The target is a transcriptional regulator from an unclassified Mesorhizobium, possibly a single domain of the full protein.

Target sequence: MNFTSQIKPGVQNFMSDPDGKSGLELAVEAIGQAKKLAEMLDITPQAVSQWKQIPHDRVIAVERLTGIHRGRLRPDLYPPELPSVDLVRASA

The binder is a nanobody, numbered sequentially along its chain rather than by an antibody scheme.

Starting sequence: QVQLQESGGGLVQPGGSLRLSCAASGSPVKDYLVGWYRQPPGKQREWVATILVIGILLYADSVKGRFAISRDNAKNTVYLQMNDLKPEDTAVYYCNARRGYESSWGQGTQVTVSS

This is the structural model for those sequences.
């Protein structure tokens, strides 16, 4: 995991998850390097290096590339579904 | 839930070759992004190579041209062919498979390259 040189490891407050890695950190780890992720997205490595999190308009592309679920990549945008209070039953 | 077991590590002289195997069970490995990583003595784990679900192959610069990742769906196994091995390739090698919310690591296999 050489993402430290591509993602500044001291900025973690908004990037936390159960194992301490953000969705961006997981995506970079899965692909291998931030510059390889940039190449696969057809954007500059400089653009990815400036990301604090995966931009909202890139999340689906990153999900398709990495196979990591969008709700893990950006849980603020795609929160886990809550149990719904639902009056619809098998009467359908 | 996929389970992974690495094998094929060992002691080899510089310039030698080894093939590592990442045998998957519980799910078809073809559905996963699979990567090889290594942890050299006293250093952080570092990326080596990745095979995407669609079959695109990615390599770290330090191994490009010497290592080859491949997948055999019939054997449910991902391989890392390592040629022209150097002392700096000495590490414990791990494979990882990712799909959705799932991320699974193998237990690792030791590769030692010494003269």
């Amino acid at each position: 995991m050489n993402f430290t040189s591509q993602i500044k490891p001291g900025v973690q407050n908004f990037m936390s998850d159960p194992d301490g890695k953000s969705g961006l950190e997981l995506a970079v780890e899965a692909i291998g390097q931030a510059k390889k992720l940039a190449e696969m997205l057809d954007i500059t490595p400089q653009a990815v290096s400036q990301w604090k999190q995966i931009p909202h308009d890139r999340v689906i592309a990153v999900e398709r590339l990495t196979g990591i679920h969008r709700g893990r990549l950006r849980p603020d945008l795609y929160p886990p579904e809550l149990p719904s209070v639902d009056l619809v039953r098998a009467s359908a | 839930q996929v389970q992974l077991q690495e094998s094929g590590g060992g002691l080899v002289q510089p310039g030698g070759s080894l093939r590592l195997s990442c045998a998957a069970s519980g799910s078809p490995v073809k559905d996963y992004l699979v990567g090889w990583y290594r942890q050299p003595p006293g250093k952080q784990r570092e990326w080596v190579a990745t095979i995407l679900v669609i079959g695109i192959l990615l390599y770290a610069d330090s191994v490009k041209g010497r290592f080859a990742i491949s997948r055999d769906n019939a054997k449910n196994t991902v391989y890392l062919q390592m040629n022209d091995l150097k002392p700096e390739d000495t590490a414990v090698y791990y494979c990882n498979a990712r799909r959705g919310y799932e991320s699974s690591w193998g237990q690792g296999t030791q590769v030692t390259v010494s003269s």

The site on the target includes a mostly helical stretch from Leu26 to Met40 and a neighboring segment from Leu65 to Arg72. All structures and binding effects here are computed estimates, which only experiments could confirm. Each candidate is made from, and compared with, the reference: the best design so far, initially the starting nanobody.

The first candidate changes threonine 50 to aspartate in CDR2 and arginine 99 to phenylalanine in CDR3. Thr50 hydrogen-bonds to the backbone of the target's Ala30, and Arg99 grazes its Gly67. Should this count as a predicted downgrade? Yes, a large one, with no reliable binding pose. Aspartate may bring a poorly satisfied charge where a hydroxyl served, though either substitution could be responsible.

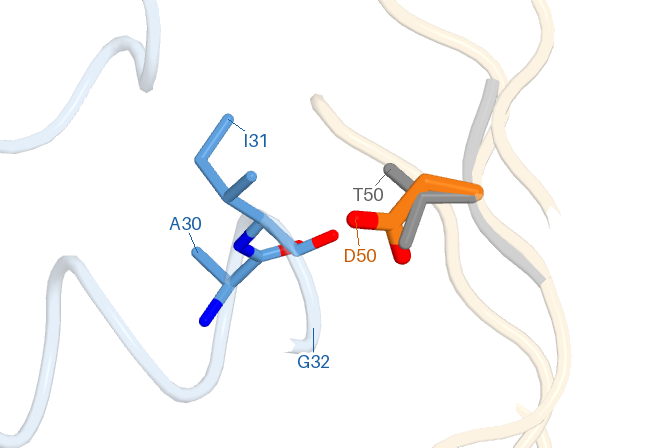
Threonine 50 to aspartate, superposed near the target's Ala30, Ile31 and Gly32, with the old side chain gray, the new one orange and target residues blue. Here and below, any dashes link polar atoms that lie close in one sampled model; the description keeps to bonds found in a majority of the models.

Next come leucine 33 to tyrosine in CDR1 and arginine 99 to phenylalanine. Leu33 rests against the target's Ala30 and Thr66, while Arg99 only brushes its Gly67. Do these make a weaker predicted binder? Yes, far weaker, and its placement is uncertain. Tyrosine may be too bulky here, but the phenylalanine is also a suspect.

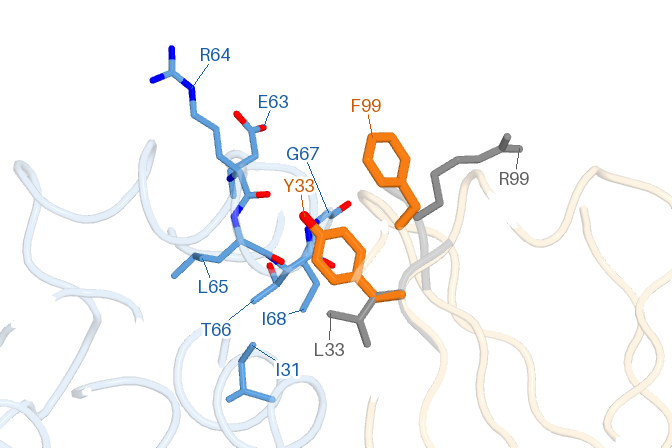
Leucine 33 to tyrosine and arginine 99 to phenylalanine, superposed near the target's Ile31 and Glu63 through Ile68.

Assume proline 28 to leucine in CDR1 and arginine 98 to tyrosine in CDR3. Pro28 has no lasting target contact; Arg98 forms a salt bridge with the target's Glu29 and lies against its Ala30. Is binding predicted to drop? No, it is predicted to rise, and this becomes the reference.

Tyr98 hydrogen-bonds to the target's Glu29 and packs against its Leu26, Glu29, Ala30 and Ile68. Leu28 stays out of contact. Elsewhere, the binder's Trp105 meets the target's Glu29, and Thr50 gains a hydrogen bond to the backbone of the target's Ile31. The ring probably helps by covering nonpolar surface while keeping a polar link to the glutamate, although position 28 may contribute indirectly.

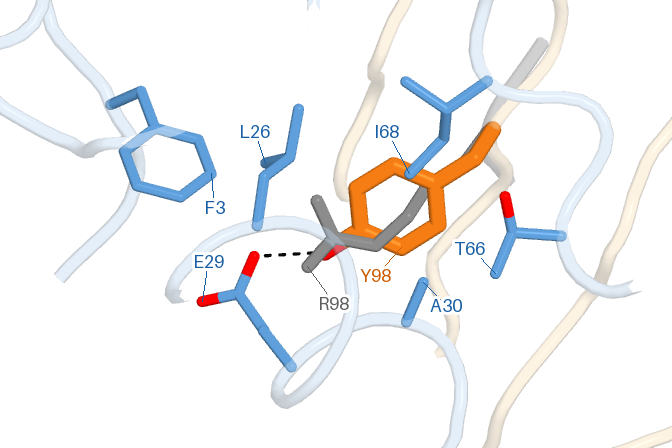
Arginine 98 to tyrosine, superposed among the target's Phe3, Leu26, Glu29, Ala30, Thr66 and Ile68.

Now take tyrosine 98 to histidine and glycine 100 to methionine. Tyr98 makes the contacts just described, and Gly100, also in CDR3, forms backbone hydrogen bonds with the backbone of the target's Gly67 and His69. Is this a predicted step down? Yes, a steep one, without a convincing pose. Histidine has less reach than tyrosine, and a side chain at position 100 may obstruct the close approach of the backbones.

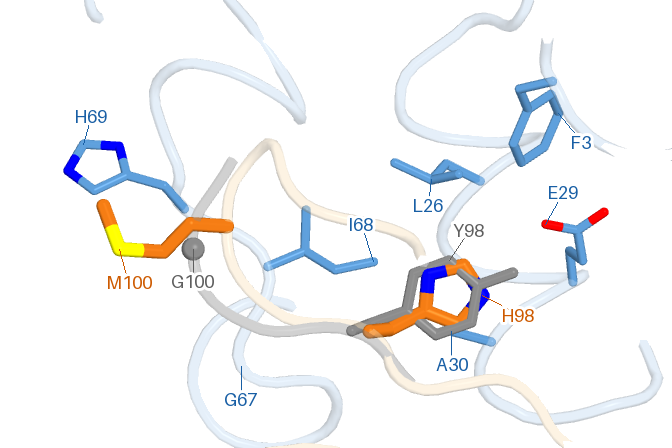
Tyrosine 98 to histidine and glycine 100 to methionine, superposed near the target's Leu26, Glu29, Ala30 and Gly67 through His69.

Another candidate combines leucine 33 to valine with glycine 100 to isoleucine. Leu33 contacts the target's Ala30 and Thr66, and Gly100 pairs with its backbone at Gly67 and His69. Does modelled binding weaken? Yes, greatly, and no dependable pose emerges. Valine may fall short of leucine's partners, while branched isoleucine could crowd the backbone pairing.

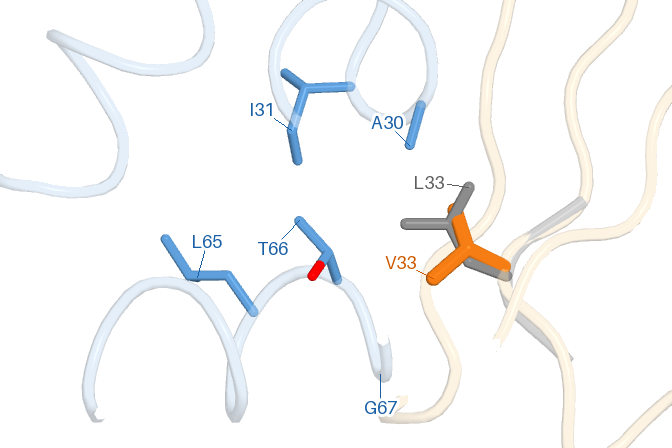
Leucine 33 to valine, superposed beside the target's Ala30, Ile31, Leu65, Thr66 and Gly67.

Suppose we introduce leucine 57 to isoleucine in CDR2 and serine 103 to threonine in CDR3. Neither original residue touches the target consistently. Is binding expected to fall? No, it is expected to rise, and both substitutions join the reference. Thr103 lightly touches the target's Leu26, Ile57 makes no lasting contact, and Thr50 loses its bond to the target's Ile31. These contacts do not explain the gain.

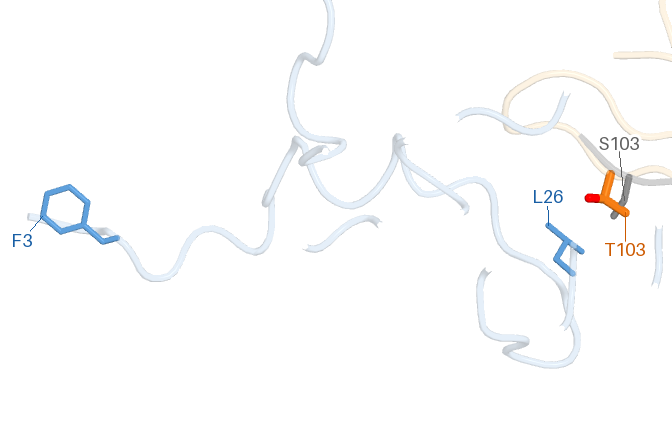
Serine 103 to threonine, with the target's Phe3 and Leu26.

Consider tyrosine 98 to serine with tyrosine 101 to leucine. Tyr98 bonds to the target's Glu29 and covers the surface around it. Tyr101, in CDR3, hydrogen-bonds to the target's His69 and lies against its Met15, His69, Gly71 and Arg72. Is this a downgrade in the prediction? Yes, a major one, with no trustworthy pose. Serine is much smaller than tyrosine and leucine has no hydrogen-bonding side chain, so both patches probably suffer.

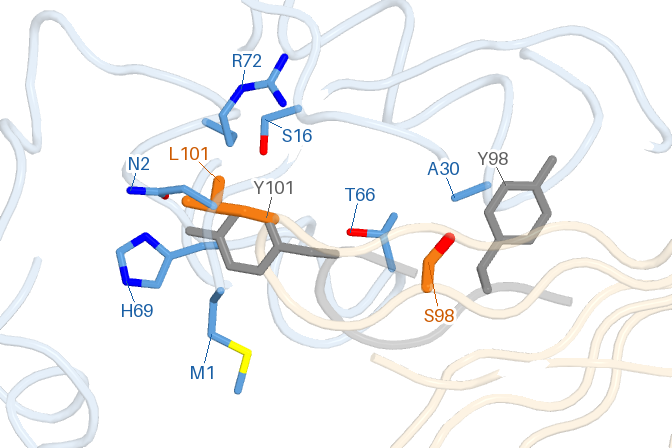
Tyrosine 101 to leucine and tyrosine 98 to serine, with target residues including Ala30, Thr66, His69 and Arg72.

The next pair is tyrosine 98 to leucine and glycine 100 to alanine. Tyr98 spans the target's Leu26, Glu29, Ala30 and Ile68, and Gly100 bonds to the backbone of its Gly67 and His69. Is the predicted binder weaker? Yes, much weaker, and it finds no clear pose. Leucine cannot hydrogen-bond to the glutamate, and even a methyl group may be too much at position 100.

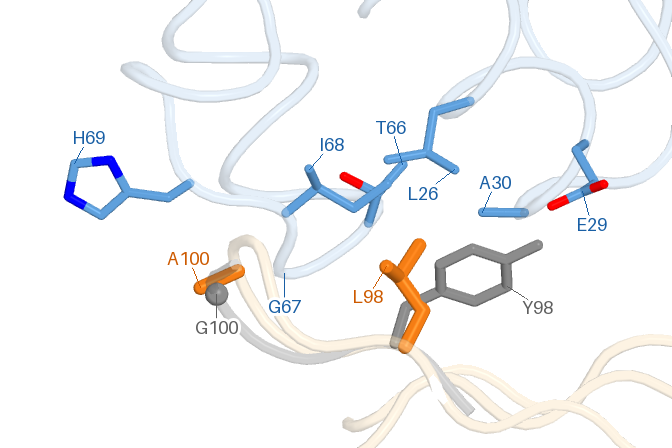
Tyrosine 98 to leucine and glycine 100 to alanine, superposed near the target's Leu26, Glu29, Ala30 and Thr66 through His69.

Assume glutamate 102 to aspartate and threonine 103 to leucine, both in CDR3. Glu102 has no regular target partner, and Thr103 skims the target's Leu26. Does predicted binding drop? Yes, it plainly drops. Asp102 remains out of contact, Leu103 only brushes the target's Leu26 and Arg72, and Tyr98 stops packing against the target's Glu29. The substitutions may shift the loop while adding little useful contact.

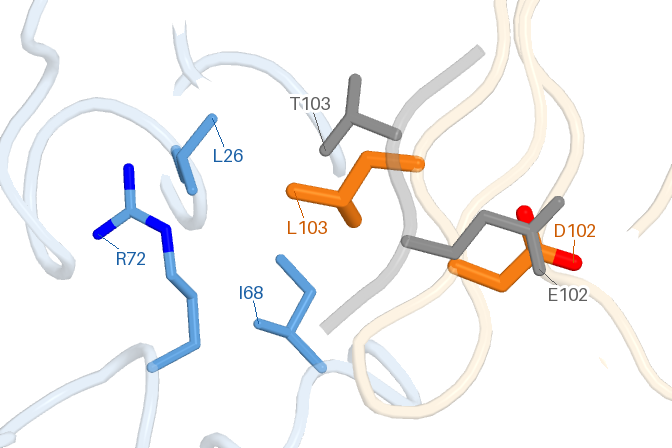
Threonine 103 to leucine and glutamate 102 to aspartate, with the target's Leu26, Ile68 and Arg72.

Take threonine 50 to isoleucine with glycine 100 to serine. Both original residues hydrogen-bond to the target's backbone, Thr50 at Ala30 and Gly100 at Gly67 and His69. Should we expect a downgrade? Yes, a large one is predicted, and the pose is unresolved. Isoleucine keeps threonine's branching but lacks its hydroxyl, and serine adds bulk where the chains probably leave little room.

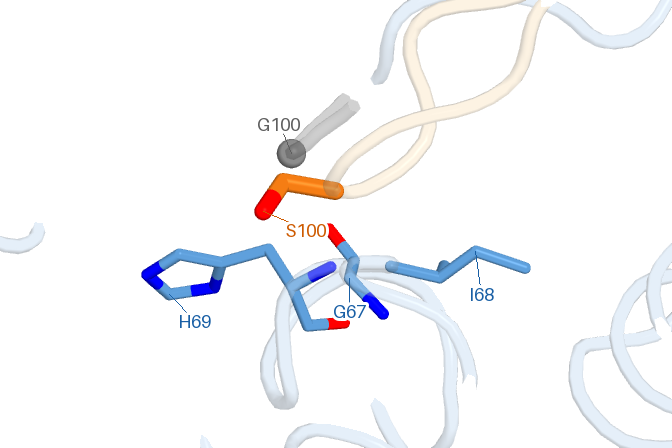
Glycine 100 to serine, superposed beside the target's Gly67, Ile68 and His69.

This candidate has glycine 100 to valine and tyrosine 101 to phenylalanine. Gly100 pairs with the target's Gly67 and His69, while Tyr101 bonds to that histidine and contacts the target's Met15, Gly71 and Arg72. Is computed binding weaker? Yes, by a wide margin, with no credible pose. Phenylalanine removes only a hydroxyl, but its cost cannot be separated from that of replacing the glycine.

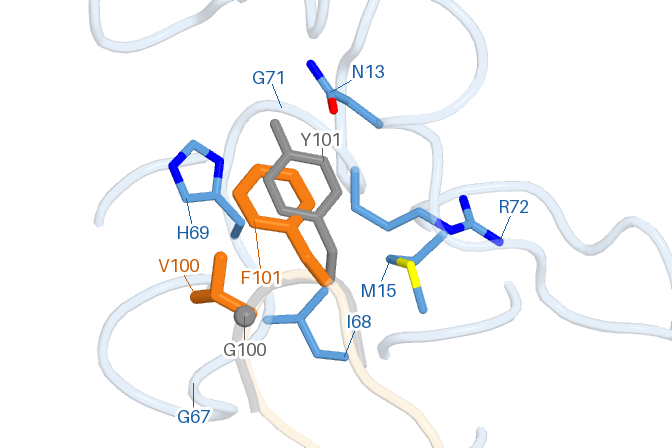
Tyrosine 101 to phenylalanine and glycine 100 to valine, superposed near the target's Met15, Gly67 through His69, Gly71 and Arg72.

Suppose the substitutions are arginine 99 to tyrosine and tyrosine 101 to valine. Arg99 grazes the target's Gly67, and Tyr101 lies across its His69, Gly71 and Arg72. Is binding predicted to decline? Yes, sharply, leaving the placement in doubt. Valine probably cannot cover the surface the ring did, and an aromatic residue at position 99 may also disturb the loop.

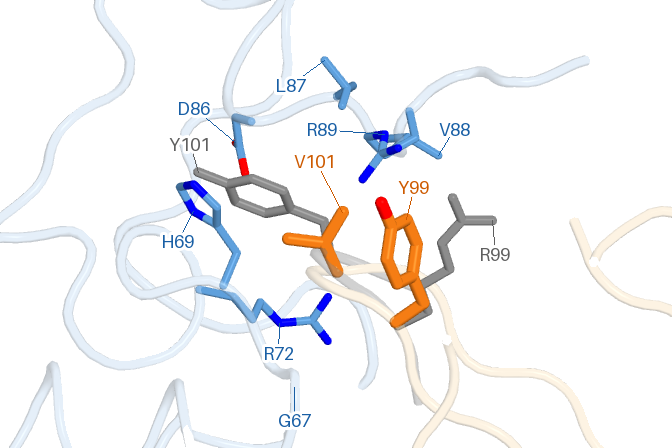
Tyrosine 101 to valine and arginine 99 to tyrosine, with the target's Gly67, His69, Arg72 and Asp86 through Arg89.

Now consider leucine 33 to arginine and, in CDR2, tyrosine 59 to alanine. Leu33 sits against the target's Ala30 and Thr66, and Tyr59 just reaches its Lys36. Is the result a predicted downgrade? Yes, a severe one, lacking a reliable pose. Arginine brings a long, charged side chain to an uncharged patch, and losing Tyr59 might also unsettle the nanobody itself.

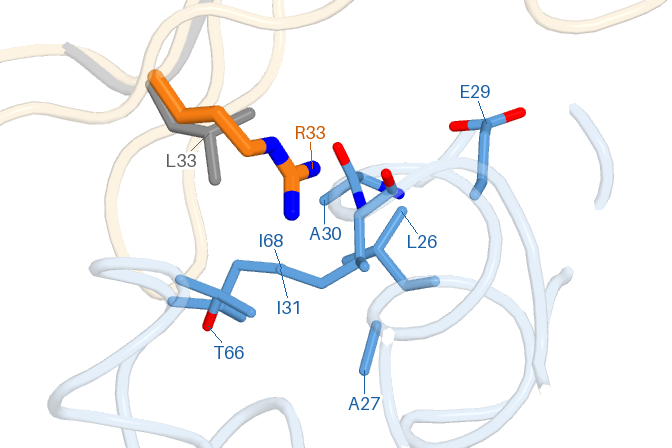
Leucine 33 to arginine, superposed near target residues including Leu26, Ala30, Ile31, Thr66 and Ile68.

Next are leucine 33 to threonine and threonine 50 to isoleucine. Both original residues meet the target's Ala30, Leu33 by packing and Thr50 by a hydrogen bond to its backbone. Do they yield a weaker binder in the prediction? Yes, far weaker, with no settled pose. Swapping polar and nonpolar character probably leaves each position poorly matched to its partner.

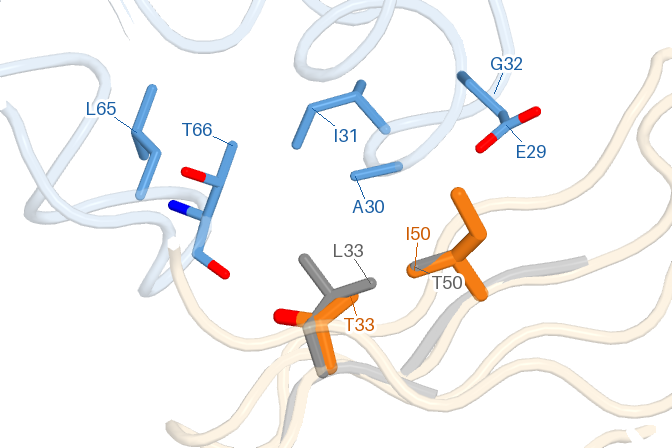
Leucine 33 to threonine and threonine 50 to isoleucine, superposed near the target's Glu29 through Gly32, Leu65 and Thr66.

Assume instead leucine 33 to methionine, again with threonine 50 to isoleucine. Leu33 touches the target's Ala30 and Thr66, and Thr50 bonds to the backbone of that alanine. Is binding expected to drop? Yes, steeply, and no convincing pose is found. Methionine is a fairly conservative replacement, which casts suspicion on the isoleucine, though neither is tested alone.

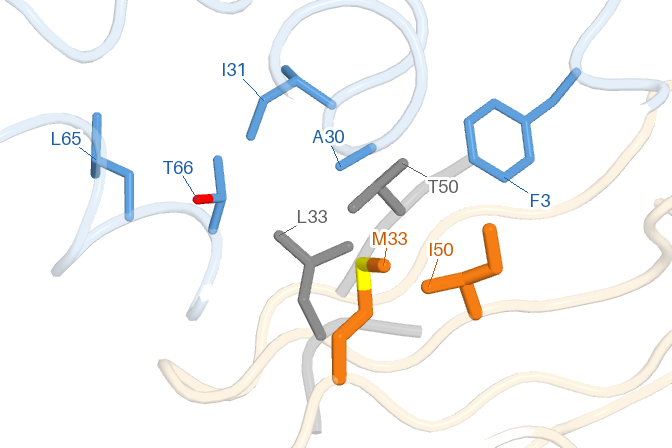
Leucine 33 to methionine and threonine 50 to isoleucine, with the target's Phe3, Ala30, Ile31, Leu65 and Thr66.

Another candidate makes isoleucine 54 to glutamate and isoleucine 56 to threonine, both in CDR2. Ile54 has no persistent target contact, while Ile56 leans on the target's Met40. Should this be considered a predicted downgrade? No, an upgrade, and it becomes the reference.

Glu54 stays clear of the target and Thr56 only grazes its Met40, but the binder's Leu58 now packs against that methionine. Thr103 gains a hydrogen bond to the target's Arg72, while Tyr98 loses contact with the target's Leu26. Polar residues may suit this edge of the interface and let the binder settle differently, but neither substitution can be credited alone.

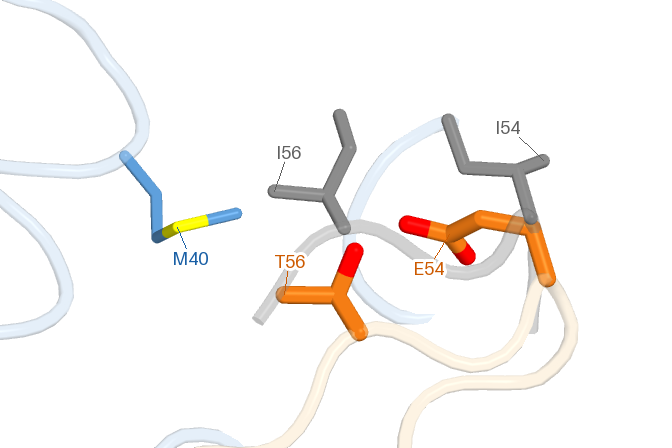
Isoleucine 56 to threonine and isoleucine 54 to glutamate, with the target's Met40.

Take tyrosine 98 to lysine with tyrosine 101 to glutamate. Tyr98 engages the target's Glu29, Ala30 and Ile68, and Tyr101 its His69, Gly71 and Arg72. Is predicted binding weaker? Yes, much weaker, with no dependable pose. The new charges look complementary to the target's Glu29 and Arg72, but apparently cannot replace the rings' packing.

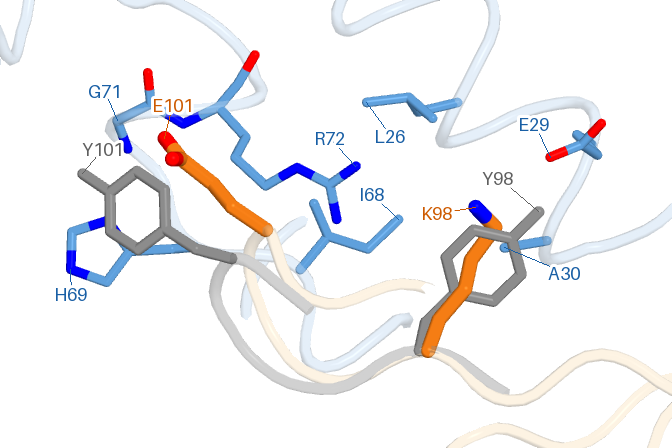
Tyrosine 98 to lysine and tyrosine 101 to glutamate, superposed near the target's Leu26, Glu29, Ala30, Ile68, His69, Gly71 and Arg72.

Suppose we make tyrosine 101 to tryptophan and threonine 103 to glutamate. Tyr101 hydrogen-bonds to the target's His69 and rests on its His69, Gly71 and Arg72; Thr103 bonds to that arginine. Is binding predicted to fall? Yes, a long way.

Trp101 keeps the packing but loses the hydrogen bond. Glu103 gives up the bond to the target's Arg72 and forms a salt bridge with its Lys21, but sits near its negatively charged Glu29. Tyr98 regains the target's Leu26 and stops packing on its Glu29. Lost hydrogen bonds and charge repulsion probably outweigh the new salt bridge.

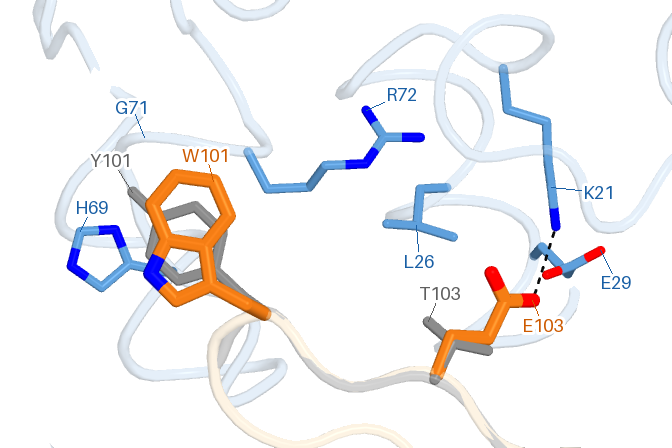
Tyrosine 101 to tryptophan and threonine 103 to glutamate, superposed near the target's Lys21, Leu26, Glu29, His69, Gly71 and Arg72.

The best design overall carries proline 28 to leucine, isoleucine 54 to glutamate, isoleucine 56 to threonine, leucine 57 to isoleucine, arginine 98 to tyrosine and serine 103 to threonine. It is predicted to bind far better than the starting nanobody, with a confidently modelled interface.

Final sequence: QVQLQESGGGLVQPGGSLRLSCAASGSLVKDYLVGWYRQPPGKQREWVATILVEGTILYADSVKGRFAISRDNAKNTVYLQMNDLKPEDTAVYYCNAYRGYETSWGQGTQVTVSS

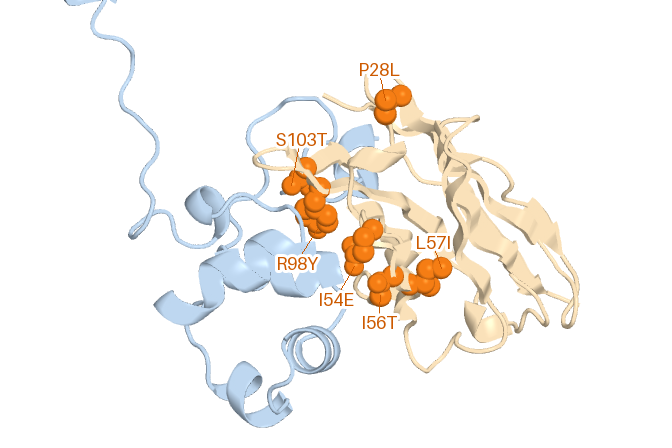
The whole final complex, with the target pale blue, the binder pale orange and side chains that differ from the start as orange spheres.

Against this target, the predictions favor a CDR3 that combines aromatic packing with hydrogen bonds: Tyr98 at the target's Glu29, Ala30 and Ile68, Gly100 against its Gly67 and His69 backbone, Tyr101 across its His69, Gly71 and Arg72, and small, polar Thr103 at its Arg72. They also favor nonpolar Leu33 and the hydroxyl of Thr50 beside the target's Ala30, and Leu58 against its Ile31 and Met40, with polar residues accepted at binder positions 54 and 56.

The framework contacts are never varied but persist. Tyr37 and Arg45, joined by Trp105, engage the target's Glu29, Trp47 covers its Ile31, Gly32, Gln33 and Lys36, and Asp61 forms a salt bridge with its Lys35.

Because substitutions come in pairs, individual blame remains an inference. With that caution, the predictions favor avoiding any side chain at binder position 100, replacements for Leu33, Thr50 or either CDR3 tyrosine, aromatic residues at position 99, and bulk or negative charge at position 103.